# A minibinder on the charged helical face of a metal-responsive regulator

The surface that this minibinder covers on the Cd(II)/Pb(II)-responsive transcriptional regulator from Pseudomonadota is largely helical, with an exposed phenylalanine set among arginines and glutamates. Every structure and every effect on binding described here comes from computation, not experiment.

Target sequence: MSKPLTIGVLARDSGVNLETIRFYERSGLLPAPQRSPSGYRHYQEQDVRRLRFIRRGRELGFSLEEIRSLLDLAAHPESPCESADQMVREHLDAIETRIRDLQNMRAELSKLAGCHSGHAEHCRLLEALDDRDCCH

Starting binder, 86 residues: SEKKEKLKKLKNPEKIKNDAVEGMPTLKDIEEYLKKLGPEKRKKFLEEVLEDAEDFLEYYEKELKLPEKIKYQEELIKFYKEKLAQ

Predicted complex (target, then binder):
């Protein structure tokens, strides 16, 4: 009984909550698990990789249905698919925009980190975030 | 007020770190999937996920008392029941 990969270990190793894993099973994003002779669900390393793929796709801004399309395509590697290429190009544009936004945010934080006074009245971070009374 | 919310999160990093709802399906995600299902498959799916949500709600209320997860399951249950009534 010490060898099967349980749903709890799957959630821990994938970083995906237990209830989310169940939803993915119900909606077909995760295939139904094999069962042990005693009826317990057995998950495998490939299930961890699949959940991480789904998680990373969501972090990149793909919808769950777009991720489903990518998973379906991966299951048929012999089929070229222009729709996947189009989907990737659209998301590359969104990612480029997000990178630019993050670079701008990094530049603003770098200006704030360059404050050398050590006094709260000269702290640019407090001025940028402060919606309260002065520190004095 | 957006600055106050950011500062509030910085003061409570363990709460931010322990927010367990990140990565869960949103109602928008669920609606997009439901649109792809015919009436019979939609009803069966909704009945199954409603049962799952009720089981998770009972578990969180009785075993662990996780308020964020309780609230999430209560919202899902209301949503699934509304969709079943249509």
């Amino acid at each position: 009984m010490s060898k099967p990969l349980t749903i709890g270990v799957l959630a821990r190793d994938s970083g995906v909550n237990l209830e989310t894993i169940r939803f993915y099973e119900r909606s077909g994003l995760l295939p139904a698990p094999q069962r042990s002779p005693s009826g317990y669900r057995h998950y495998q390393e490939q299930d961890v990789r699949r959940l991480r793929f789904i998680r990373r796709g969501r972090e990149l801004g793909f919808s769950l249905e777009e991720i489903r399309s990518l998973l379906d395509l991966a299951a048929h590697p012999e089929s070229p698919c222009e729709s996947a290429d189009q989907m990737v190009r659209e998301h590359l544009d969104a990612i480029e925009t997000r990178i630019r936004d993050l670079q701008n945010m990094r530049a603003e934080l770098s200006k704030l980190a360059g404050c050398h006074s050590g006094h709260a009245e000269h702290c640019r971070l407090l001025e940028a975030l402060d919606d309260r009374d002065c520190c004095h | 007020s957006e600055k106050k919310e950011k500062l509030k999160k910085l003061k409570n990093p363990e709460k931010i770190k322990n927010d367990a709802v990140e990565g869960m399906p949103t109602l928008k995600d669920i609606e997009e999937y439901l649109k792809k299902l015919g009436p019979e498959k939609r009803k069966k799916f909704l009945e199954e996920v409603l049962e799952d949500a009720e089981d998770f709600l009972e578990y969180y209320e009785k075993e662990l008392k996780l308020p964020e997860k309780i609230k999430y399951q209560e919202e899902l249950i209301k949503f699934y029941k509304e969709k079943l009534a249509q």

The binder surrounds target Phe23 with Pro25, Ile30 and Phe45. Its Asp29, Asp52 and Lys69 form salt bridges with target Arg58, Arg26 and Glu19, respectively. Each mutant is made from the incumbent, the best design so far, and its edits are kept only if it replaces that design.

## 1. Ser1 to Phe, Lys4 to Glu

Ser1 and Lys4 lie at the binder's amino terminus, without lasting target contact. Editing them to Phe and Glu leaves predicted potency about equal to the incumbent's. Neither new residue engages the target, which may explain the indifference, although binder Ala20 loses a backbone hydrogen bond to target Asn17.

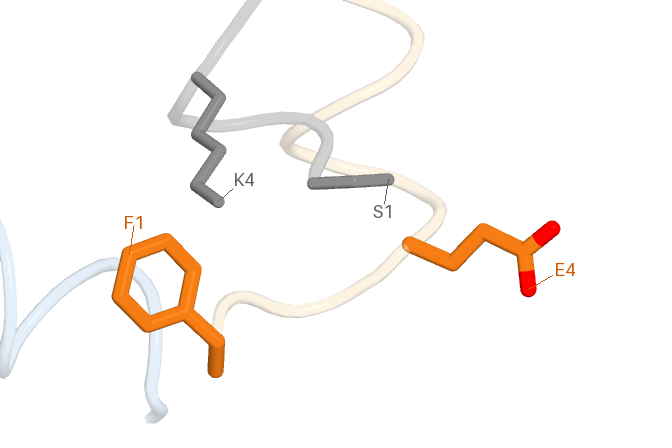
Ser1 to Phe and Lys4 to Glu, with old side chains gray and new ones orange; target residues, otherwise blue, are too distant to appear. These views use one predicted model apiece and draw its polar contacts as dashes; some don't hold up in repeat predictions, and the text doesn't count them.

## 2. Phe56 to Tyr, Gln73 to Pro

Binder Phe56, in helix 3, rests against target Leu18, Glu19 and Arg22, while Gln73, in helix 4, grazes Glu19. Carrying Tyr and Pro there, the binder is predicted to bind far worse than the incumbent. No reliable binding arrangement emerges. Proline may disrupt the helix, or the added hydroxyl may fit poorly.

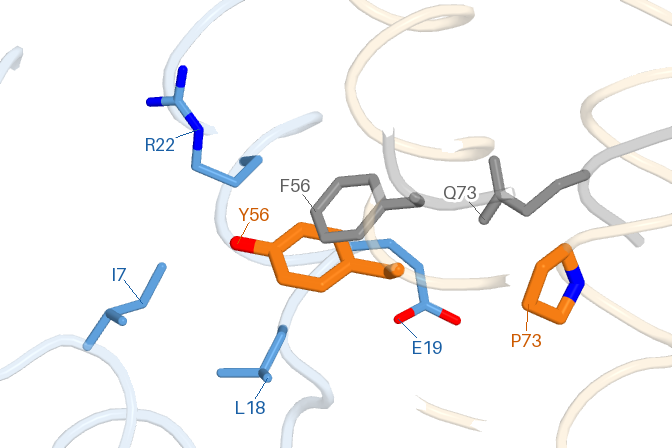
Phe56 to Tyr and Gln73 to Pro, with target Ile7, Leu18, Glu19 and Arg22.

## 3. Ile30 to Leu, Tyr60 to Phe

Ile30, in binder helix 2, touches target Phe23; Tyr60, in helix 3, lies against target Glu19 and hydrogen-bonds to it. In the model, this mutant looks like a far worse binder than the incumbent. Its position on the target is uncertain, so contacts cannot distinguish the effect of altered branching from that of the missing hydroxyl.

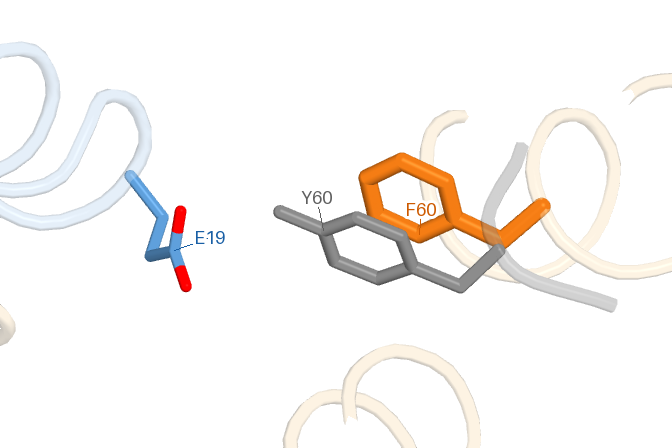
Tyr60 to Phe beside target Glu19, superimposed on the incumbent's pose.

## 4. Tyr33 to Leu, Tyr60 to Phe

The same Tyr60 edit now accompanies leucine in place of binder Tyr33, which meets target Ser27 and Arg68 from helix 2. With both introduced, computed affinity holds roughly steady. Leu33 keeps only the Ser27 contact, and Phe60 still lies against Glu19 without the hydrogen bond. Since Phe60 is tolerated here, Leu30 becomes the likelier cause of the preceding loss.

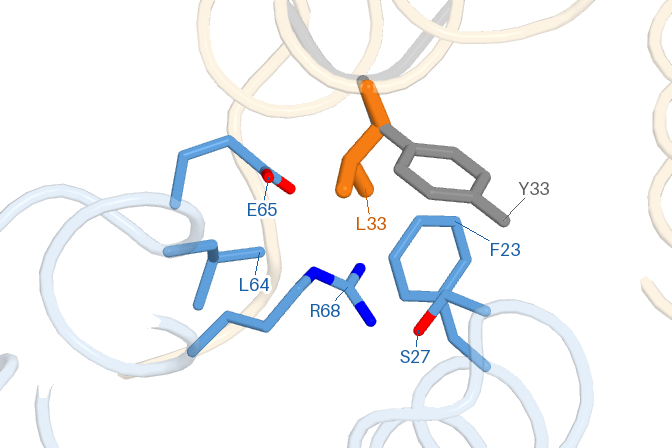
Tyr33 to Leu, with target Phe23, Ser27, Leu64, Glu65 and Arg68.

## 5. Tyr60 to His, Tyr80 to His

Histidine replaces both binder Tyr60, the partner of target Glu19, and Tyr80, which brushes target Phe23 from helix 4. This mutant is expected to bind far worse than the incumbent. It cannot be placed with confidence. Smaller, more polar rings may pack less well, either at the interface or within the binder.

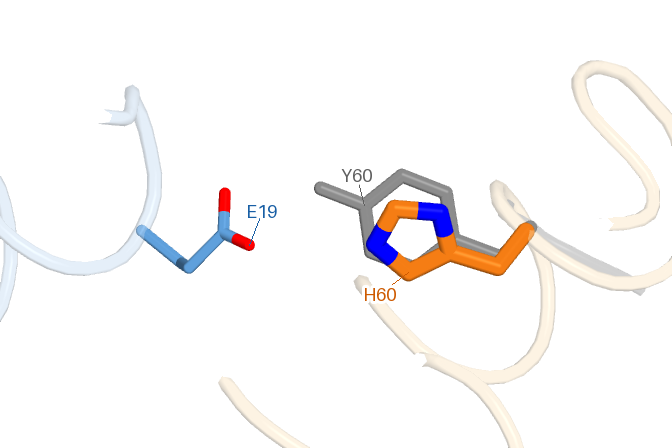
Tyr60 to His beside target Glu19, superimposed on the incumbent's pose.

## 6. Leu7 to Ile, Val49 to Ile

Binder Leu7, in helix 1, has no regular target partner, whereas Val49, in helix 3, touches target Arg26. Isoleucine at both sites is predicted to render the binder less potent than the incumbent. Ile7 stays uninvolved, Ile49 reaches target Phe23 as well as Arg26, and binder Tyr33 gains a hydrogen bond to the backbone of target Ser27. These gains do not explain the decline; crowding at position 49 is one possibility.

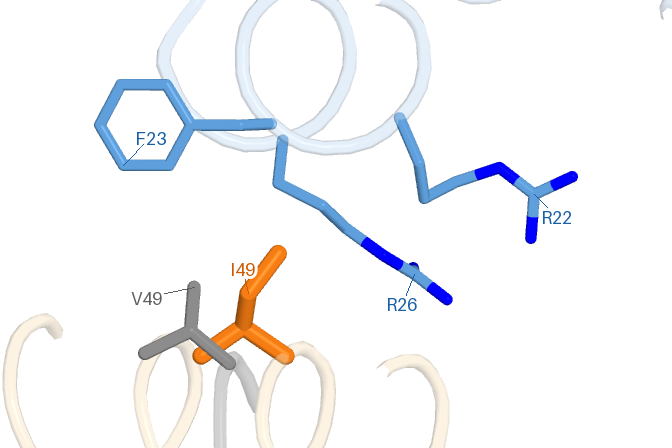
Val49 to Ile, with target Arg22, Phe23 and Arg26.

## 7. Lys6 to Glu, Tyr60 to Phe

Binder Lys6, in helix 1 and without persistent target contact, reverses charge, while Tyr60 again loses the hydroxyl that bonds to target Glu19. Carrying these edits, the binder is predicted to bind better, and it becomes the incumbent.

Phe60 stays against Glu19, and Glu6 has no stable partner. Because Phe60 brings no net gain in mutant 4, the charge reversal may contribute, perhaps by complementing the arginine-rich surface at a distance. Neither edit is tested alone.

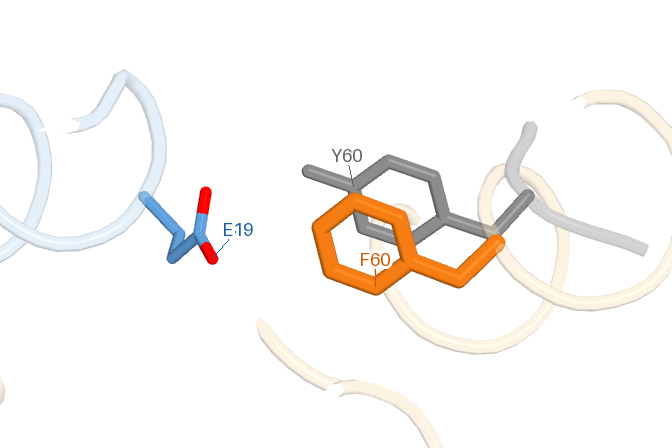
Tyr60 to Phe beside target Glu19.

## 8. Ala20 to Leu, Asp52 to Gln

In the incumbent, loop residue Ala20 holds no steady contact, while Asp52, in helix 3, touches target Arg22 and pairs with Arg26. The mutant with Leu and Gln looks like a worse binder in the model. The binder shifts, Leu20 skims target Asn17, and Gln52 retains the Arg22 contact but not the salt bridge. Losing a negative charge between arginines is a plausible cause.

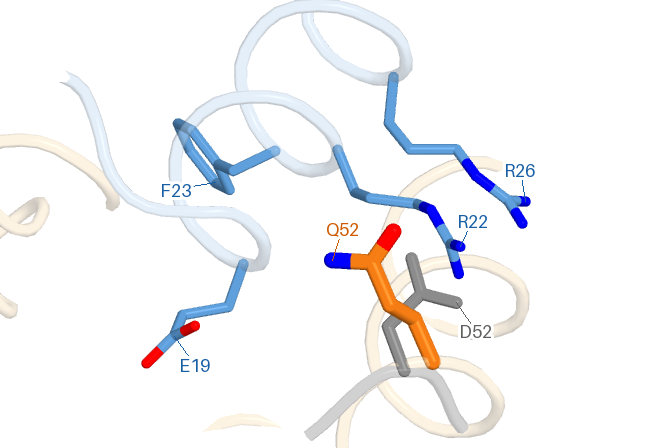
Asp52 to Gln, with target Glu19, Arg22, Phe23 and Arg26.

## 9. Tyr33 to Glu, Lys69 to Asn

Binder Tyr33 now bonds to the backbone of target Ser27 and also touches Glu65 and Arg68. Lys69, in binder helix 4, forms a salt bridge with target Glu19. With Glu and Asn introduced, predicted affinity falls steeply. No dependable pose remains, but Asn cannot preserve the salt bridge, and Glu33 may be repelled by target Glu65.

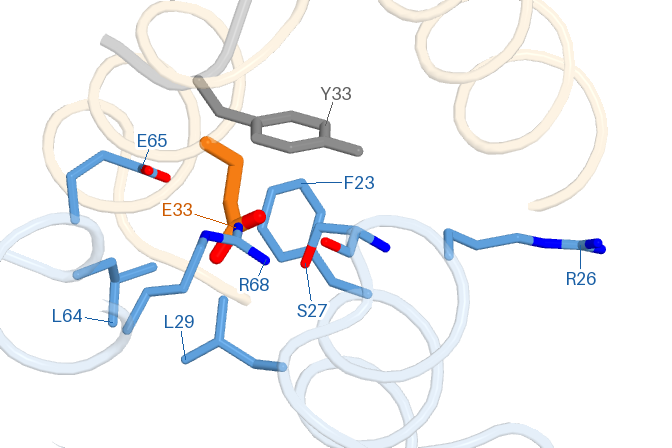
Tyr33 to Glu on the incumbent's pose, with target residues including Ser27, Glu65 and Arg68.

## 10. Val21 to Thr, Ile30 to Trp

Binder Val21, in the loop, only grazes target Asn17, while Ile30 sits against target Phe23. The mutant with Thr and Trp is expected to bind much worse than the incumbent. The model finds no convincing placement. Taken with mutant 3, this suggests that the space beside Phe23 suits isoleucine's particular shape, though both mutants carry a second edit.

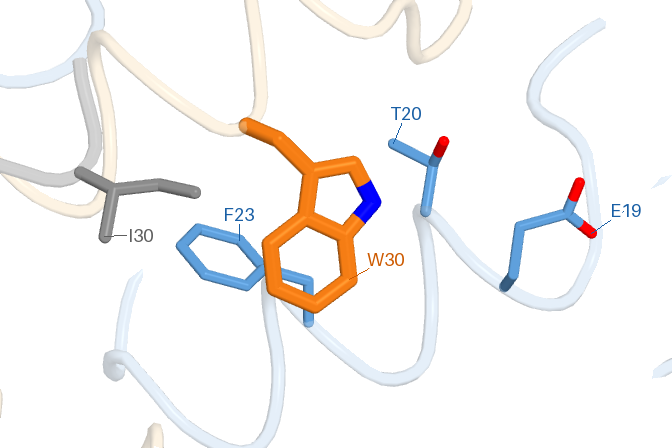
Ile30 to Trp on the incumbent's pose, with target Glu19, Thr20 and Phe23.

## 11. Leu7 to Ile, Ala20 to Ser

Neither Leu7 nor Ala20 of the incumbent touches the target consistently. Editing them to Ile and Ser renders the binder more potent by prediction, and this mutant takes over as incumbent. Ile7 still has no partner, and Ser20 only brushes target Asn17. The pose shifts, however, bringing binder Met24 against Asn17 and binder Pro25 against target Thr20. The benefit may lie in this reseating of the loop, with neither edit clearly responsible.

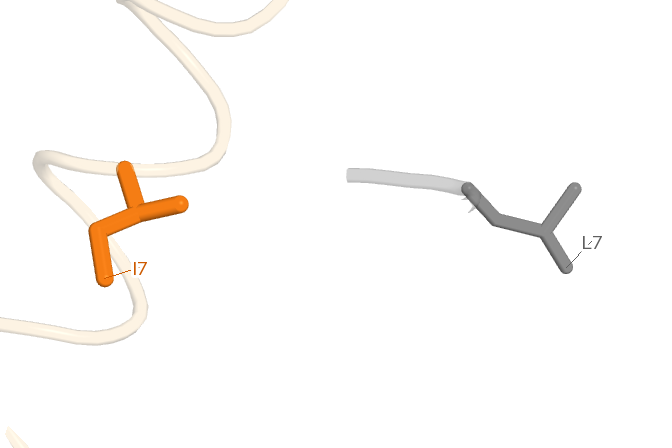
Leu7 to Ile, with the old binder laid onto the new pose and no target residue near enough to draw.

## 12. Gly23 to Asp, Glu32 to Phe

Gly23, in the binder loop, lightly meets target Thr20, Tyr24 and Arg58; Glu32, in helix 2, touches target Glu65. Carrying Asp and Phe, the binder is computed to bind much like the incumbent, which stays. Asp23 hydrogen-bonds to target Asn17 and Thr20, and Phe32 keeps the Glu65 contact. Packing lost elsewhere, or the cost of stripping water from a carboxylate, may offset the new bonds.

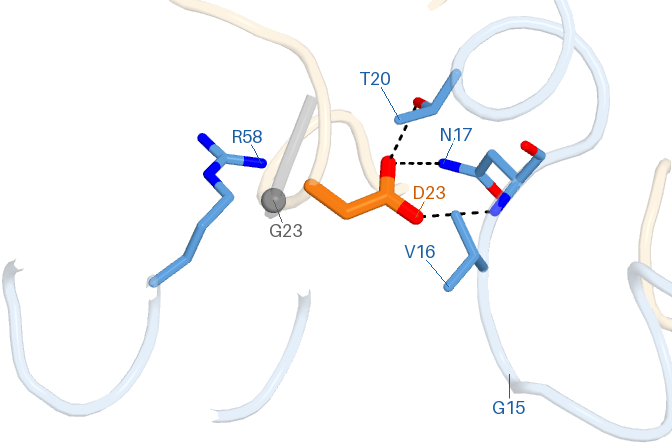
Gly23 to Asp, with target Gly15, Val16, Asn17, Thr20 and Arg58.

## 13. Met24 to Asp, Glu32 to Trp

Binder Met24 extends from the loop onto target Asn17 and Glu19, its backbone bonded to target Arg58. It becomes Asp, while Glu32, beside target Glu65, becomes Trp. The modelled mutant looks like a far worse binder than the incumbent.

Asp24 hydrogen-bonds to target Asn17 and Thr20 but brings negative charge near Glu19. Trp32 bonds to Glu65 and touches target Arg68, while binder Lys36 loses its salt bridge to Glu65. Either electrostatic change could outweigh the added bonds.

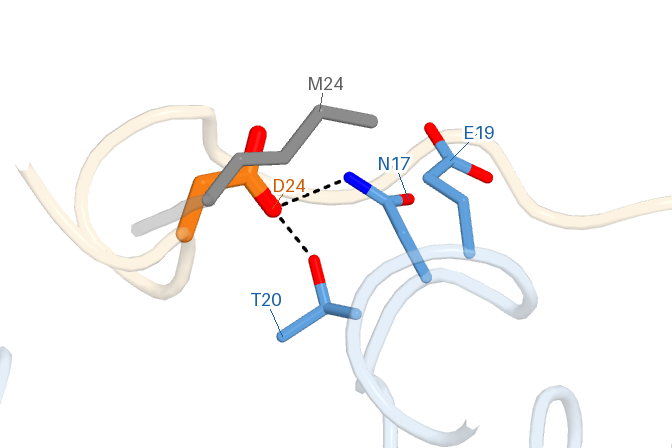
Met24 to Asp, with target Asn17, Glu19 and Thr20.

## 14. Glu48 to Gln, Val49 to Lys

Glu48 and Val49, neighbors in binder helix 3, both contact target Arg26, and the glutamate forms a salt bridge with it. With Gln and Lys introduced, computed affinity drops sharply. The bound arrangement is uncertain, but removing an acid and adding a positive charge beside arginine probably turns attraction into repulsion.

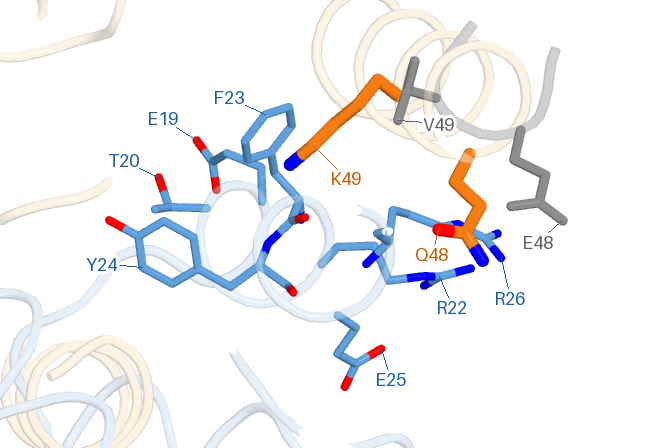
Glu48 to Gln and Val49 to Lys on the incumbent's pose, with target residues including Arg22, Phe23 and Arg26.

## 15. Met24 to Arg, Phe45 to Val

Arginine replaces binder Met24 beside target Asn17 and Glu19. Valine replaces Phe45, which spans target Phe23, Arg26 and Ser27 from helix 3. The mutant is expected to bind far worse than the incumbent. No trustworthy pose results. Valine may leave a gap where the ring sat, and arginine may be too large for the loop site.

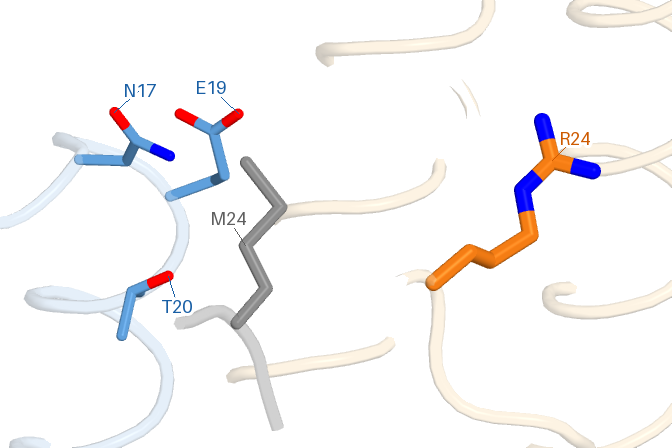
Met24 to Arg on the incumbent's pose, with target Asn17, Glu19 and Thr20.

## 16. Lys3 to Thr, Met24 to Asn

Binder Lys3, in helix 1, has no lasting target contact, while Met24 rests on target Asn17 and Glu19. Editing them to Thr and Asn is predicted to make the binder more potent than the incumbent, and both edits are kept.

Asn24 hydrogen-bonds to target Asn17, Glu19 and Thr20 and preserves the backbone bond to Arg58. Unlike aspartate, its neutral amide can donate a hydrogen bond to glutamate, which may explain the contrast with mutant 13. Thr3 also bonds to target Arg22, and binder Glu2 gains a salt bridge with target Arg41, so the credit cannot be assigned to one edit.

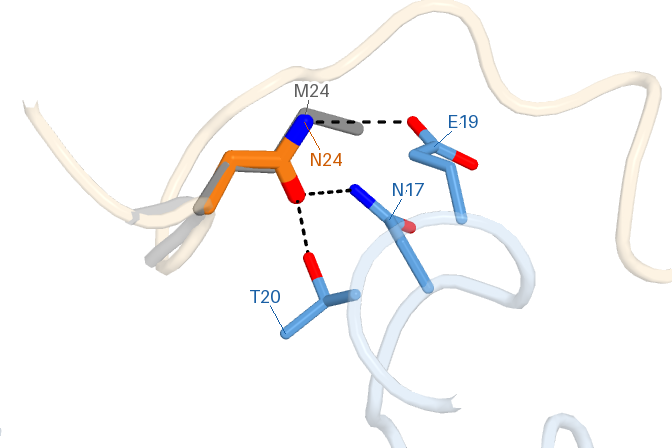
Met24 to Asn, with target Asn17, Glu19 and Thr20.

## What the target asks of a binder

Mutant 16 is the best design overall and is predicted to bind far better than the start. It carries Lys3 to Thr, Lys6 to Glu, Leu7 to Ile, Ala20 to Ser, Met24 to Asn and Tyr60 to Phe.

Final binder: SETKEEIKKLKNPEKIKNDSVEGNPTLKDIEEYLKKLGPEKRKKFLEEVLEDAEDFLEYFEKELKLPEKIKYQEELIKFYKEKLAQ

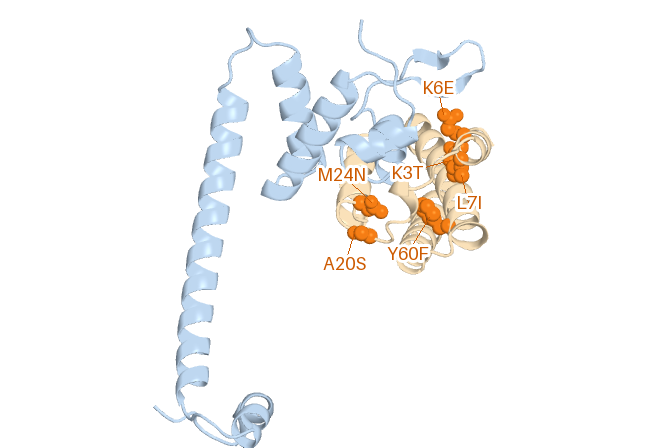
The final complex, with the target pale blue, the binder pale orange and side chains that differ from the start as orange spheres.

The predictions favor a closely fitted nonpolar center: binder Pro25, Ile30 and Phe45 around target Phe23, a small valine at 49 against target Arg26, and phenylalanines at 56 and 60 along target Glu19.

Around that center they favor complementary polar groups. Binder acids at 29, 48 and 52 engage target Arg58, Arg26 and Arg22, and those at 2 and 6 reach target Arg41 in the final complex. Binder Lys36 and Lys69 pair with target Glu65 and Glu19. At binder position 24, a neutral amide suits the patch formed by target Asn17, Glu19 and Thr20.

Because the edits come in pairs, the cautions are inferences. The predictions argue against reshaping binder Ile30, shrinking Phe45, enlarging Val49, putting proline in a helix, removing salt bridges or bringing like charges together. Extra contacts alone do not ensure better predicted binding; their charge and shape must also suit the surface they meet.